Client: One target tyrosine sits in a loop, with aromatic side chains from my nanobody gathered against it. The target is a peptidase C-terminal archaeal/bacterial domain-containing protein from Paenibacillus athensensis.

Target sequence: MTAAAALAVMTSATSALAGTDIYENPNGSSGYSVTPTLIGATNHGTTANNRIVDFWNFTNDASSSHSITFNVLTAGAHGGFTVLDQTANTVAFSATYGTGTQTYALALIPGHQYQVQVIPYGGPGYPYTFVIS

Starting nanobody: QVQLVESGGGSVQAGGSLRLSCAASGSIFGIIKMGWYRQAPGKQRELVAAIYIFGYTKYADFVKGRFTISRDNAKNTVYLQMNSLKPEDTAVYYCKAIVNFLSNPNELYDYWGQGTQVTVSS

Modelled complex:
Amino acid sequence: MTAAAALAVMTSATSALAGTDIYENPNGSSGYSVTPTLIGATNHGTTANNRIVDFWNFTNDASSSHSITFNVLTAGAHGGFTVLDQTANTVAFSATYGTGTQTYALALIPGHQYQVQVIPYGGPGYPYTFVIS
Amino acid sequence: QVQLVESGGGSVQAGGSLRLSCAASGSIFGIIKMGWYRQAPGKQRELVAAIYIFGYTKYADFVKGRFTISRDNAKNTVYLQMNSLKPEDTAVYYCKAIVNFLSNPNELYDYWGQGTQVTVSS
Repeated sequence: MTAAAALAVMTSATSALAGTDIYENPNGSSGYSVTPTLIGATNHGTTANNRIVDFWNFTNDASSSHSITFNVLTAGAHGGFTVLDQTANTVAFSATYGTGTQTYALALIPGHQYQVQVIPYGGPGYPYTFVIS
Repeated sequence: QVQLVESGGGSVQAGGSLRLSCAASGSIFGIIKMGWYRQAPGKQRELVAAIYIFGYTKYADFVKGRFTISRDNAKNTVYLQMNSLKPEDTAVYYCKAIVNFLSNPNELYDYWGQGTQVTVSS
């Protein structure tokens, strides 16, 4: 699956698209998804269908100071995520999440390509959202 | 490439204990999940226990608190402590790792060990 780059390029050119809703692009048979996204978009994913990881690809803008906010309404939900700097081949950040809203500071490198890897802990699926601001 | 080497199998009497080890080597980046599966003769391979990158663990129902999975990140090694062993636990135990590589970040890769025999006699 390589369609992610085209959307990320489109959306990174227009920060005026903040508030855009992006829904994960399921890749059913392989147990993971690959979805292009952008800074400011609300990303809608789920842990359903025996998913191991959801991949969300974006290119950072000119700012080095961002945040990532997860919002999960399902009681008892738990999972984790990793922000991978694909350009530098490093892990930029990782944390766990649960029910409610969790916000973490991100120090990102301008212009680098990133991937958010959302890793559910298995079990019954639940919807989640996150925004990189 | 990732290589998985299991060790610690063997023969014990019912009620005994064994500790399995699975050491991962090679290009060890992005191991998202590791786990143990088992396969008895004539049966399908089944999950025993798994541990995720963030430390969350899952167990098959048949484990019923007898086994504990753990991870030593410094050694890239996963352990399965097996207590109160029963003859029905006799099987080949396989380590599995699910890995994401930086060189192909939109893909997951499954790696399996060669297996270690566990035999529990009554």

Consultant: That is target Y121, beside a site made mostly of strands. Every structure and outcome here is a computational prediction, not an assay result. Numbering runs sequentially along each chain, with no antibody scheme. Each round makes swaps in the incumbent, the best binder so far.

Client: Round 1 makes Y56→H and N106→S. What happens?

Consultant: Y56 in CDR2 touches target Y121; N106 in CDR3 touches target V34 and hydrogen-bonds to N57 and Q115. Predicted binding is reduced. H56 adds a hydrogen bond to target Y121, but the shorter S106 loses the one to Q115, a plausible cost.

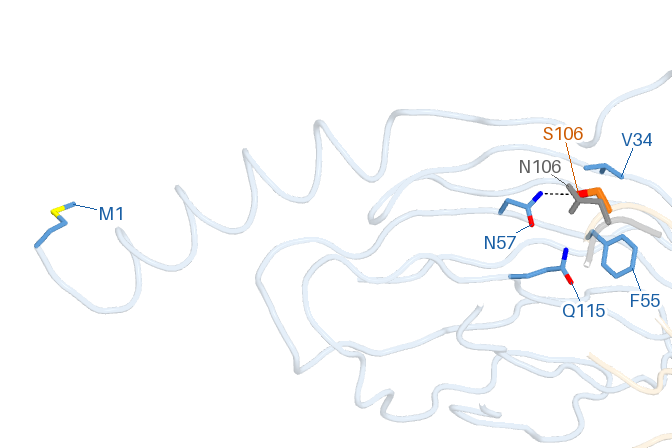
N106→S near target V34, N57 and Q115, with the old side chain gray, the new orange and the target blue. The close-ups each come from a single predicted structure, whose polar contacts are dashed; the discussion ignores those that don't recur across predictions.

Client: What about F54→M with N100→H?

Consultant: F54 lies across target G80, F81, S94, T96, I119 and Y121; N100 touches target F55 and hydrogen-bonds to Q117. Computed binding goes down sharply. No reliable pose emerges to explain why.

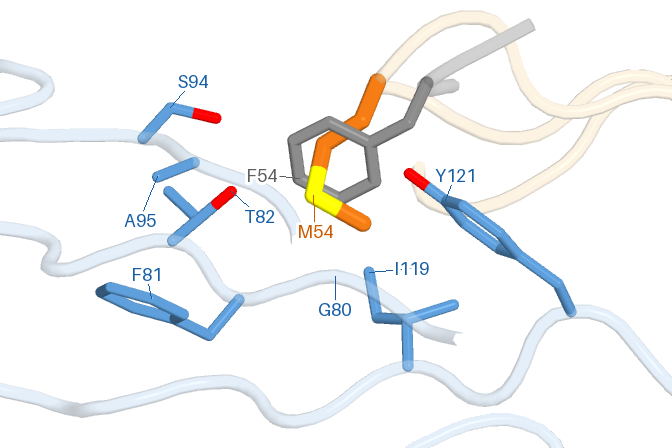
F54→M near target G80, F81 and Y121.

Client: And F54→Y with L108→F?

Consultant: F54 covers that same patch, while L108 nestles against target Y32, I52, V53 and F55. The predicted loss is large, and the pose uncertain. Either new ring might fit poorly.

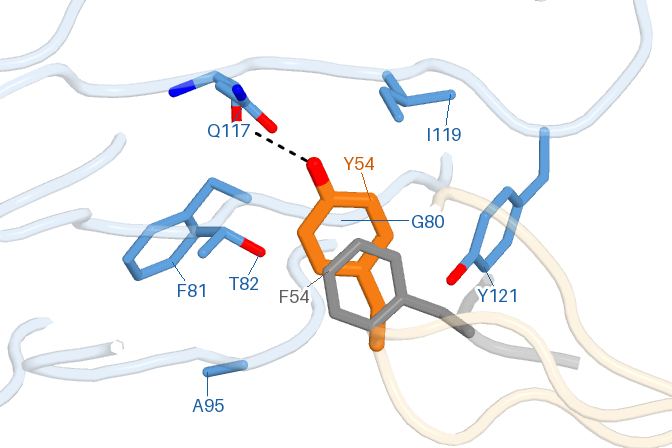
F54→Y beside target F81, T82 and I119.

Client: Round 4 pairs I98→D with L102→Y.

Consultant: I98 touches target I52, and L102 meets target L84 and N89. The variant ranks far lower, without a dependable pose. A charge against isoleucine could be costly, as could tyrosine's bulk.

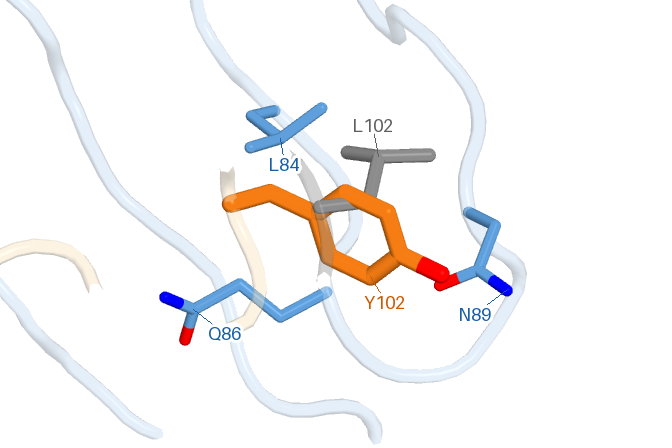
L102→Y laid onto the incumbent's pose, near target L84, Q86 and N89.

Client: How do I32→L and Y56→F fare?

Consultant: Binder I32, in CDR1, touches target V53 and I119; Y56 leans on target Y121. Predicted binding is essentially unchanged, so the incumbent stays. L32 gives up target I119, while F56 keeps Y121 and adds G122. The hydroxyl at 56 seems dispensable.

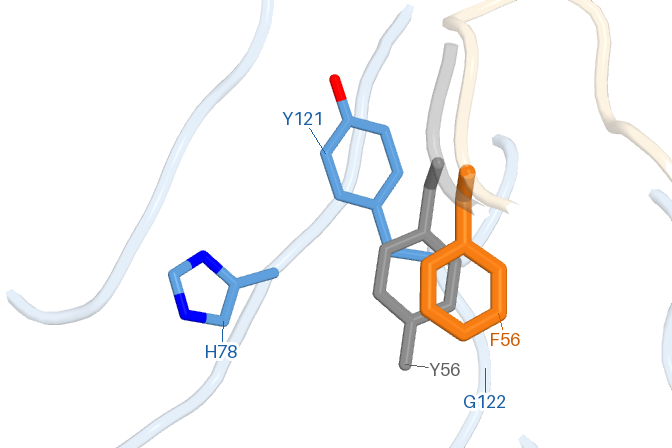
Y56→F beside target H78, Y121 and G122.

Client: Round 6 combines F54→D and L108→T.

Consultant: These replace the ring over target G80 and F81 and the leucine against target V53 and F55. The pair is expected to hurt badly. Its placement is unresolved, though lost hydrophobic contact may contribute.

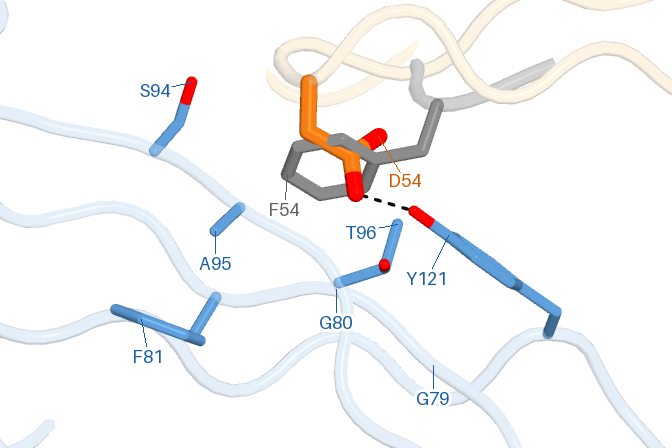
F54→D near target G80, F81 and Y121.

Client: What of P105→R with L108→N?

Consultant: P105 touches target Q86, and its backbone hydrogen-bonds to Q115; L108 occupies the patch by target V53. Predicted binding is greatly reduced, with no trustworthy pose. Losing proline's rigidity or leucine's oily surface could explain it.

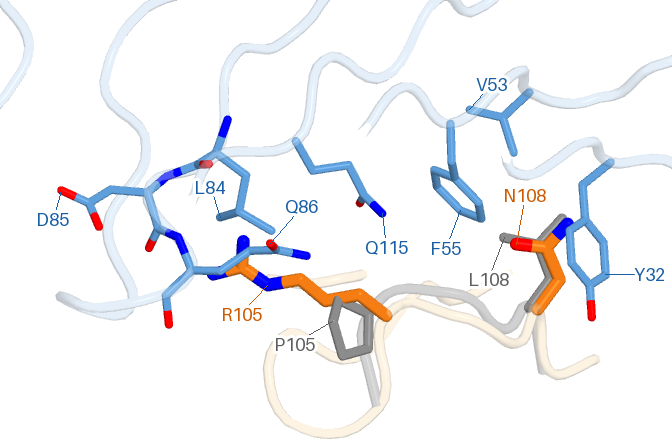
P105→R and L108→N overlaid on the incumbent's pose, near target Y32, V53, Q86 and Q115.

Client: Round 8 brings Y56→V and N106→D.

Consultant: Y56 contacts target Y121, and N106 bonds to target N57 and Q115. This ranks far lower and yields no clear pose. Aspartate lacks asparagine's hydrogen-bond donor, and valine lacks a ring; either may matter.

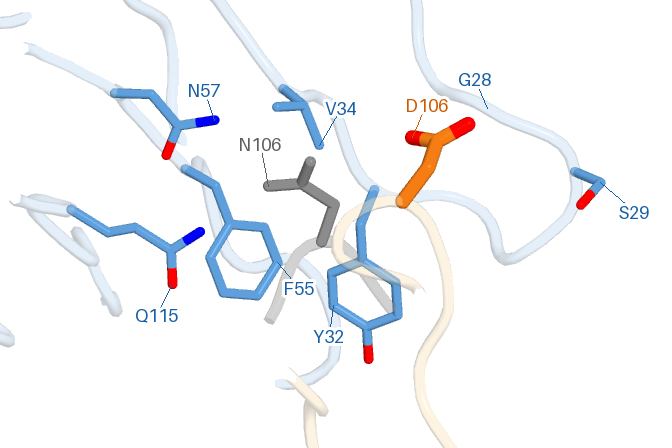
N106→D near target V34, N57 and Q115.

Client: And Y56→F alongside P105→E?

Consultant: The tyrosine meets target Y121, the proline target Q86 and Q115. Computed binding goes down steeply, leaving the pose in doubt. Since F56 is tolerated in round 5, suspicion falls on replacing proline, which may shape CDR3.

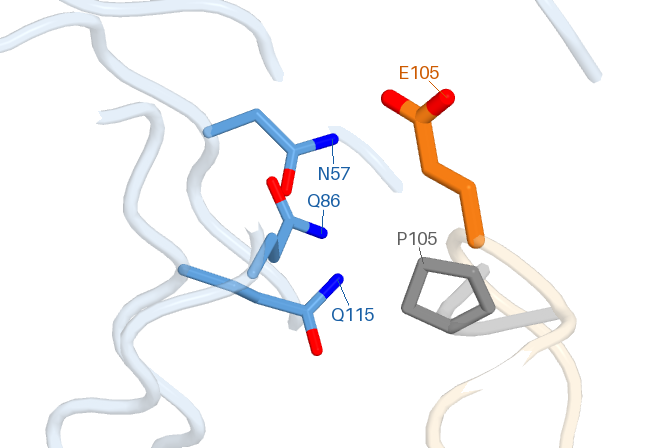
P105→E placed on the incumbent's pose, near target N57, Q86 and Q115.

Client: Round 10 has Y52→A and N106→K.

Consultant: Binder Y52 rests against target Y121, while N106 bridges target N57 and Q115. There is a large predicted loss. Without a credible pose, I can only suggest that alanine covers too little or lysine is too long for that bridge.

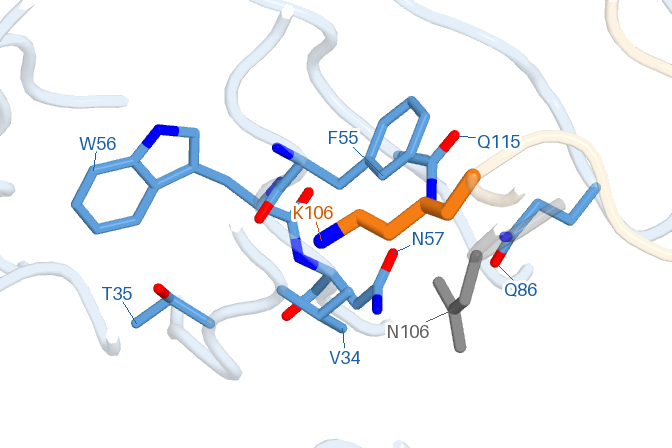
N106→K superimposed on the incumbent's pose, near target V34, N57 and Q115.

Client: What if F54→D comes with L102→A?

Consultant: F54 spans the patch around target F81, and L102 touches target L84 and N89. Predicted binding is about unchanged, and the incumbent stays. D54 retains only target Y121, now with a hydrogen bond, and A102 grazes N89. Binder K58 gains a bond to the target Y121 backbone. These bonds may offset lost packing, and the result points toward L108→T as the trouble in round 6.

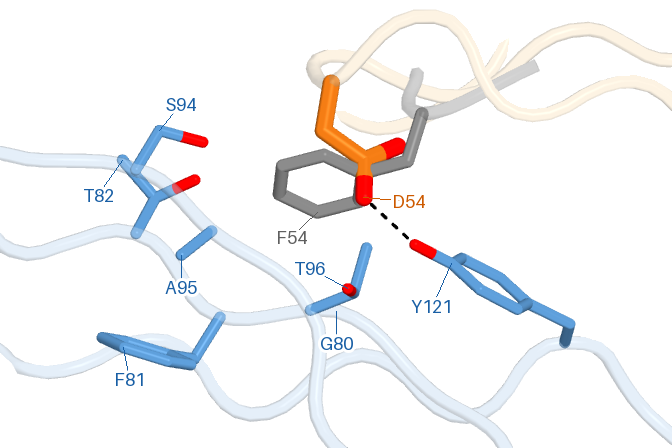
F54→D beside target F81, S94 and Y121.

Client: Round 12 makes F29→P and I32→W in CDR1.

Consultant: F29 lies on target L84 and V91, and I32 on target V53 and I119. The design ranks far lower, with no settled pose. Proline may distort the loop, or tryptophan may crowd the interface.

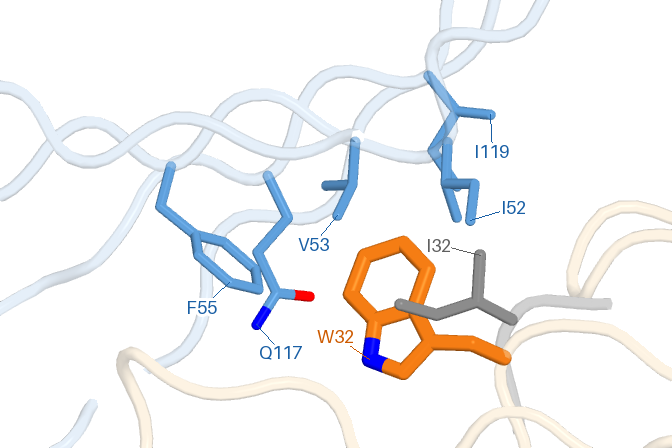
I32→W near target V53, F55 and I119.

Client: How about G30→F with F54→H?

Consultant: G30 has no lasting contact; F54 covers target G80, F81 and their neighbours without hydrogen bonds. Predicted binding is improved, and both swaps enter the incumbent. F30 reaches target L84 and V91, while binder F29 lets go of L84. H54 still touches target G80 and F81, and hydrogen-bonds to T82, S94, Y121 and the F81 backbone. New hydrophobic cover, a ring that satisfies polar neighbours, or both could be responsible.

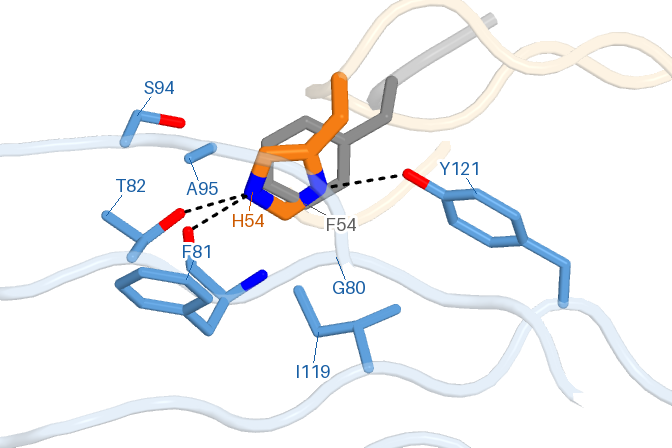
F54→H among target F81, T82, S94 and Y121.

Client: Round 14 tries K58→E and L102→A.

Consultant: In this incumbent, K58 bonds to the target Y121 backbone, and L102 touches only target N89. Computed binding goes up, so both carry forward. E58 just brushes target G122, A102 keeps N89, and binder I32 loses target V53. These contacts don't explain the gain.

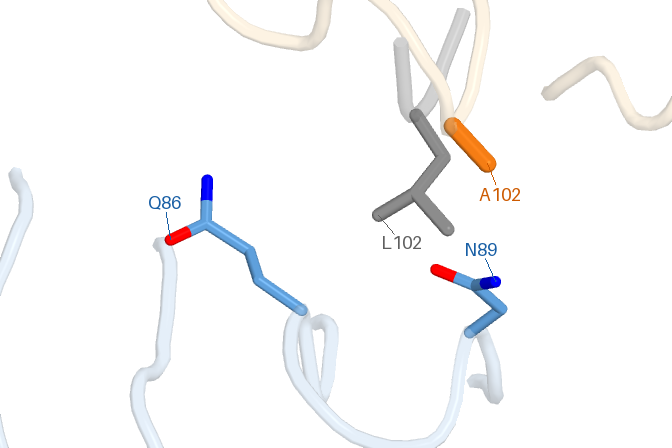
L102→A beside target Q86 and N89.

Client: What do N100→W and L108→T do?

Consultant: N100 touches target F55 and bonds to Q117; L108 contacts target Y32, I52, V53 and F55. They are expected to hurt greatly. W100 touches target F55 and L84, bonding to Q115 instead of Q117. T108 hydrogen-bonds to target Y32 but leaves the rest of its patch, and binder E107 loses its own bond to that tyrosine. The new bonds probably cannot repay what is lost.

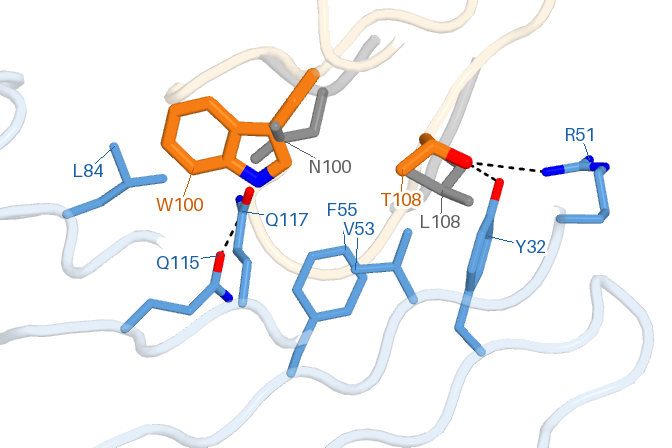
L108→T and N100→W near target Y32, F55, Q115 and Q117.

Client: Round 16 pairs Y52→G with Y56→R.

Consultant: Both tyrosines touch target Y121; Y52 now also meets target I119, and Y56 target H78. Predicted binding is sharply reduced. R56 keeps target Y121 and bonds to H78, but G52 makes no consistent contact. Stripping rings from around Y121 is the likely cost.

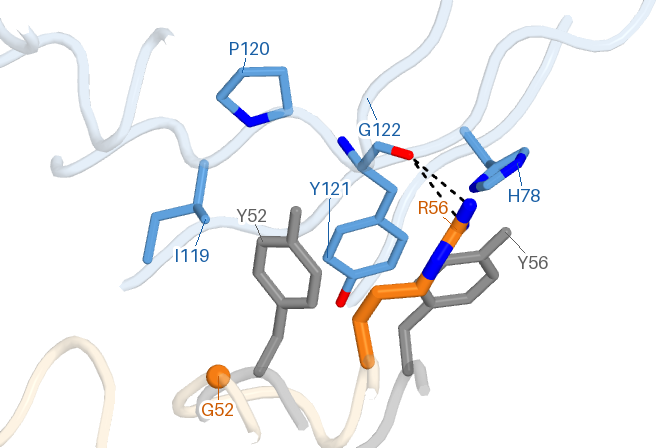
Y56→R and Y52→G near target H78, I119 and Y121.

Client: And Y56→H with L108→Y?

Consultant: Y56 touches target H78 and Y121, and L108 target Y32, I52, V53 and F55. This is a predicted gain, and both swaps are kept. H56 holds only target Y121, while Y108 trades F55 for G31. Binder F30, I32 and H54 gain target T90, V53 and I119 respectively, though H54 loses its S94 bond and P105 its Q86 contact. Tyrosine may suit the patch's loop edge, but neither swap is isolated, and H56 also features in round 1's loss.

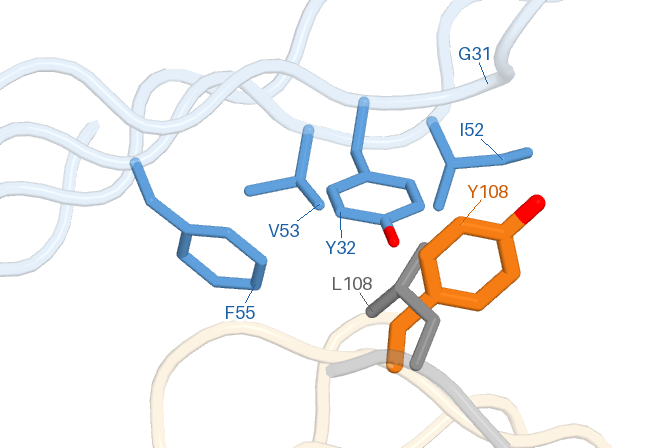
L108→Y against target G31, Y32, I52 and V53.

Client: Round 18 makes Y52→I and H54→W.

Consultant: Both old residues touch target I119 and Y121, and H54 bonds to target F81, T82 and Y121. The variant ranks far lower, with no convincing pose. Tryptophan may not fit histidine's polar niche, or isoleucine may replace the flat ring poorly.

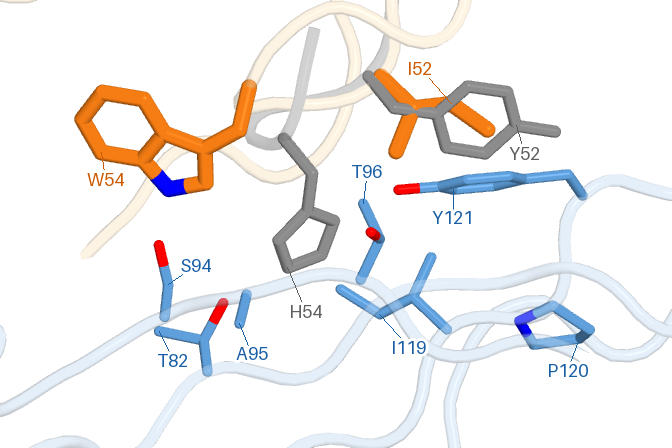
H54→W and Y52→I laid onto the incumbent's pose, near target T82, I119 and Y121.

Client: Which design comes out best?

Consultant: The round 17 incumbent, carrying G30→F, F54→H, Y56→H, K58→E, L102→A and L108→Y. It ranks far higher than the start, with a confidently predicted interface.

Final sequence: QVQLVESGGGSVQAGGSLRLSCAASGSIFFIIKMGWYRQAPGKQRELVAAIYIHGHTEYADFVKGRFTISRDNAKNTVYLQMNSLKPEDTAVYYCKAIVNFASNPNEYYDYWGQGTQVTVSS

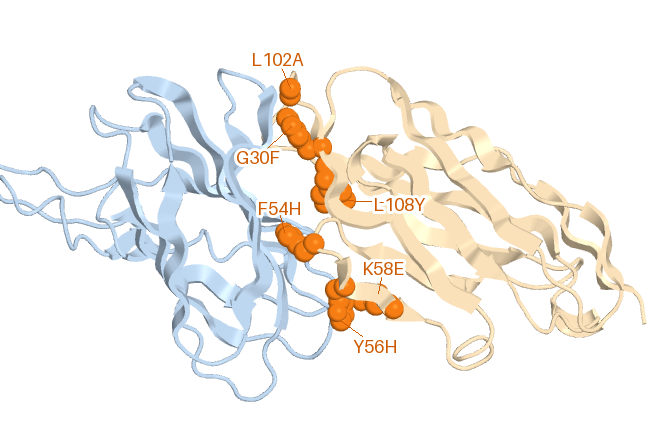
The final complex, with the target pale blue, the binder pale orange and side chains that differ from the start as orange spheres.

Client: So what does this target want?

Consultant: The predictions favor rings around target Y121: binder Y52, H56 and H54, which also hydrogen-bonds to target T82 and the F81 backbone. They favor broad hydrophobic cover too, with binder F30 on target L84 and V91, I32 on target V53 and I119, I98 on target I52, and Y108 on target Y32, I52 and V53.

In CDR3, they favor keeping the amides N100 and N106 for target Q117, N57 and Q115, along with P105 and E107's bond to target Y32. Alanine suffices at binder 102, and glutamate is accepted at 58.

Designs with small polar residues at 108, charges at 98, 105 or 106, no ring at 52, or tryptophan at 32, 54 or 100 all rank far lower. Those are the changes to avoid, bearing in mind that each comes paired with another swap that may share the blame.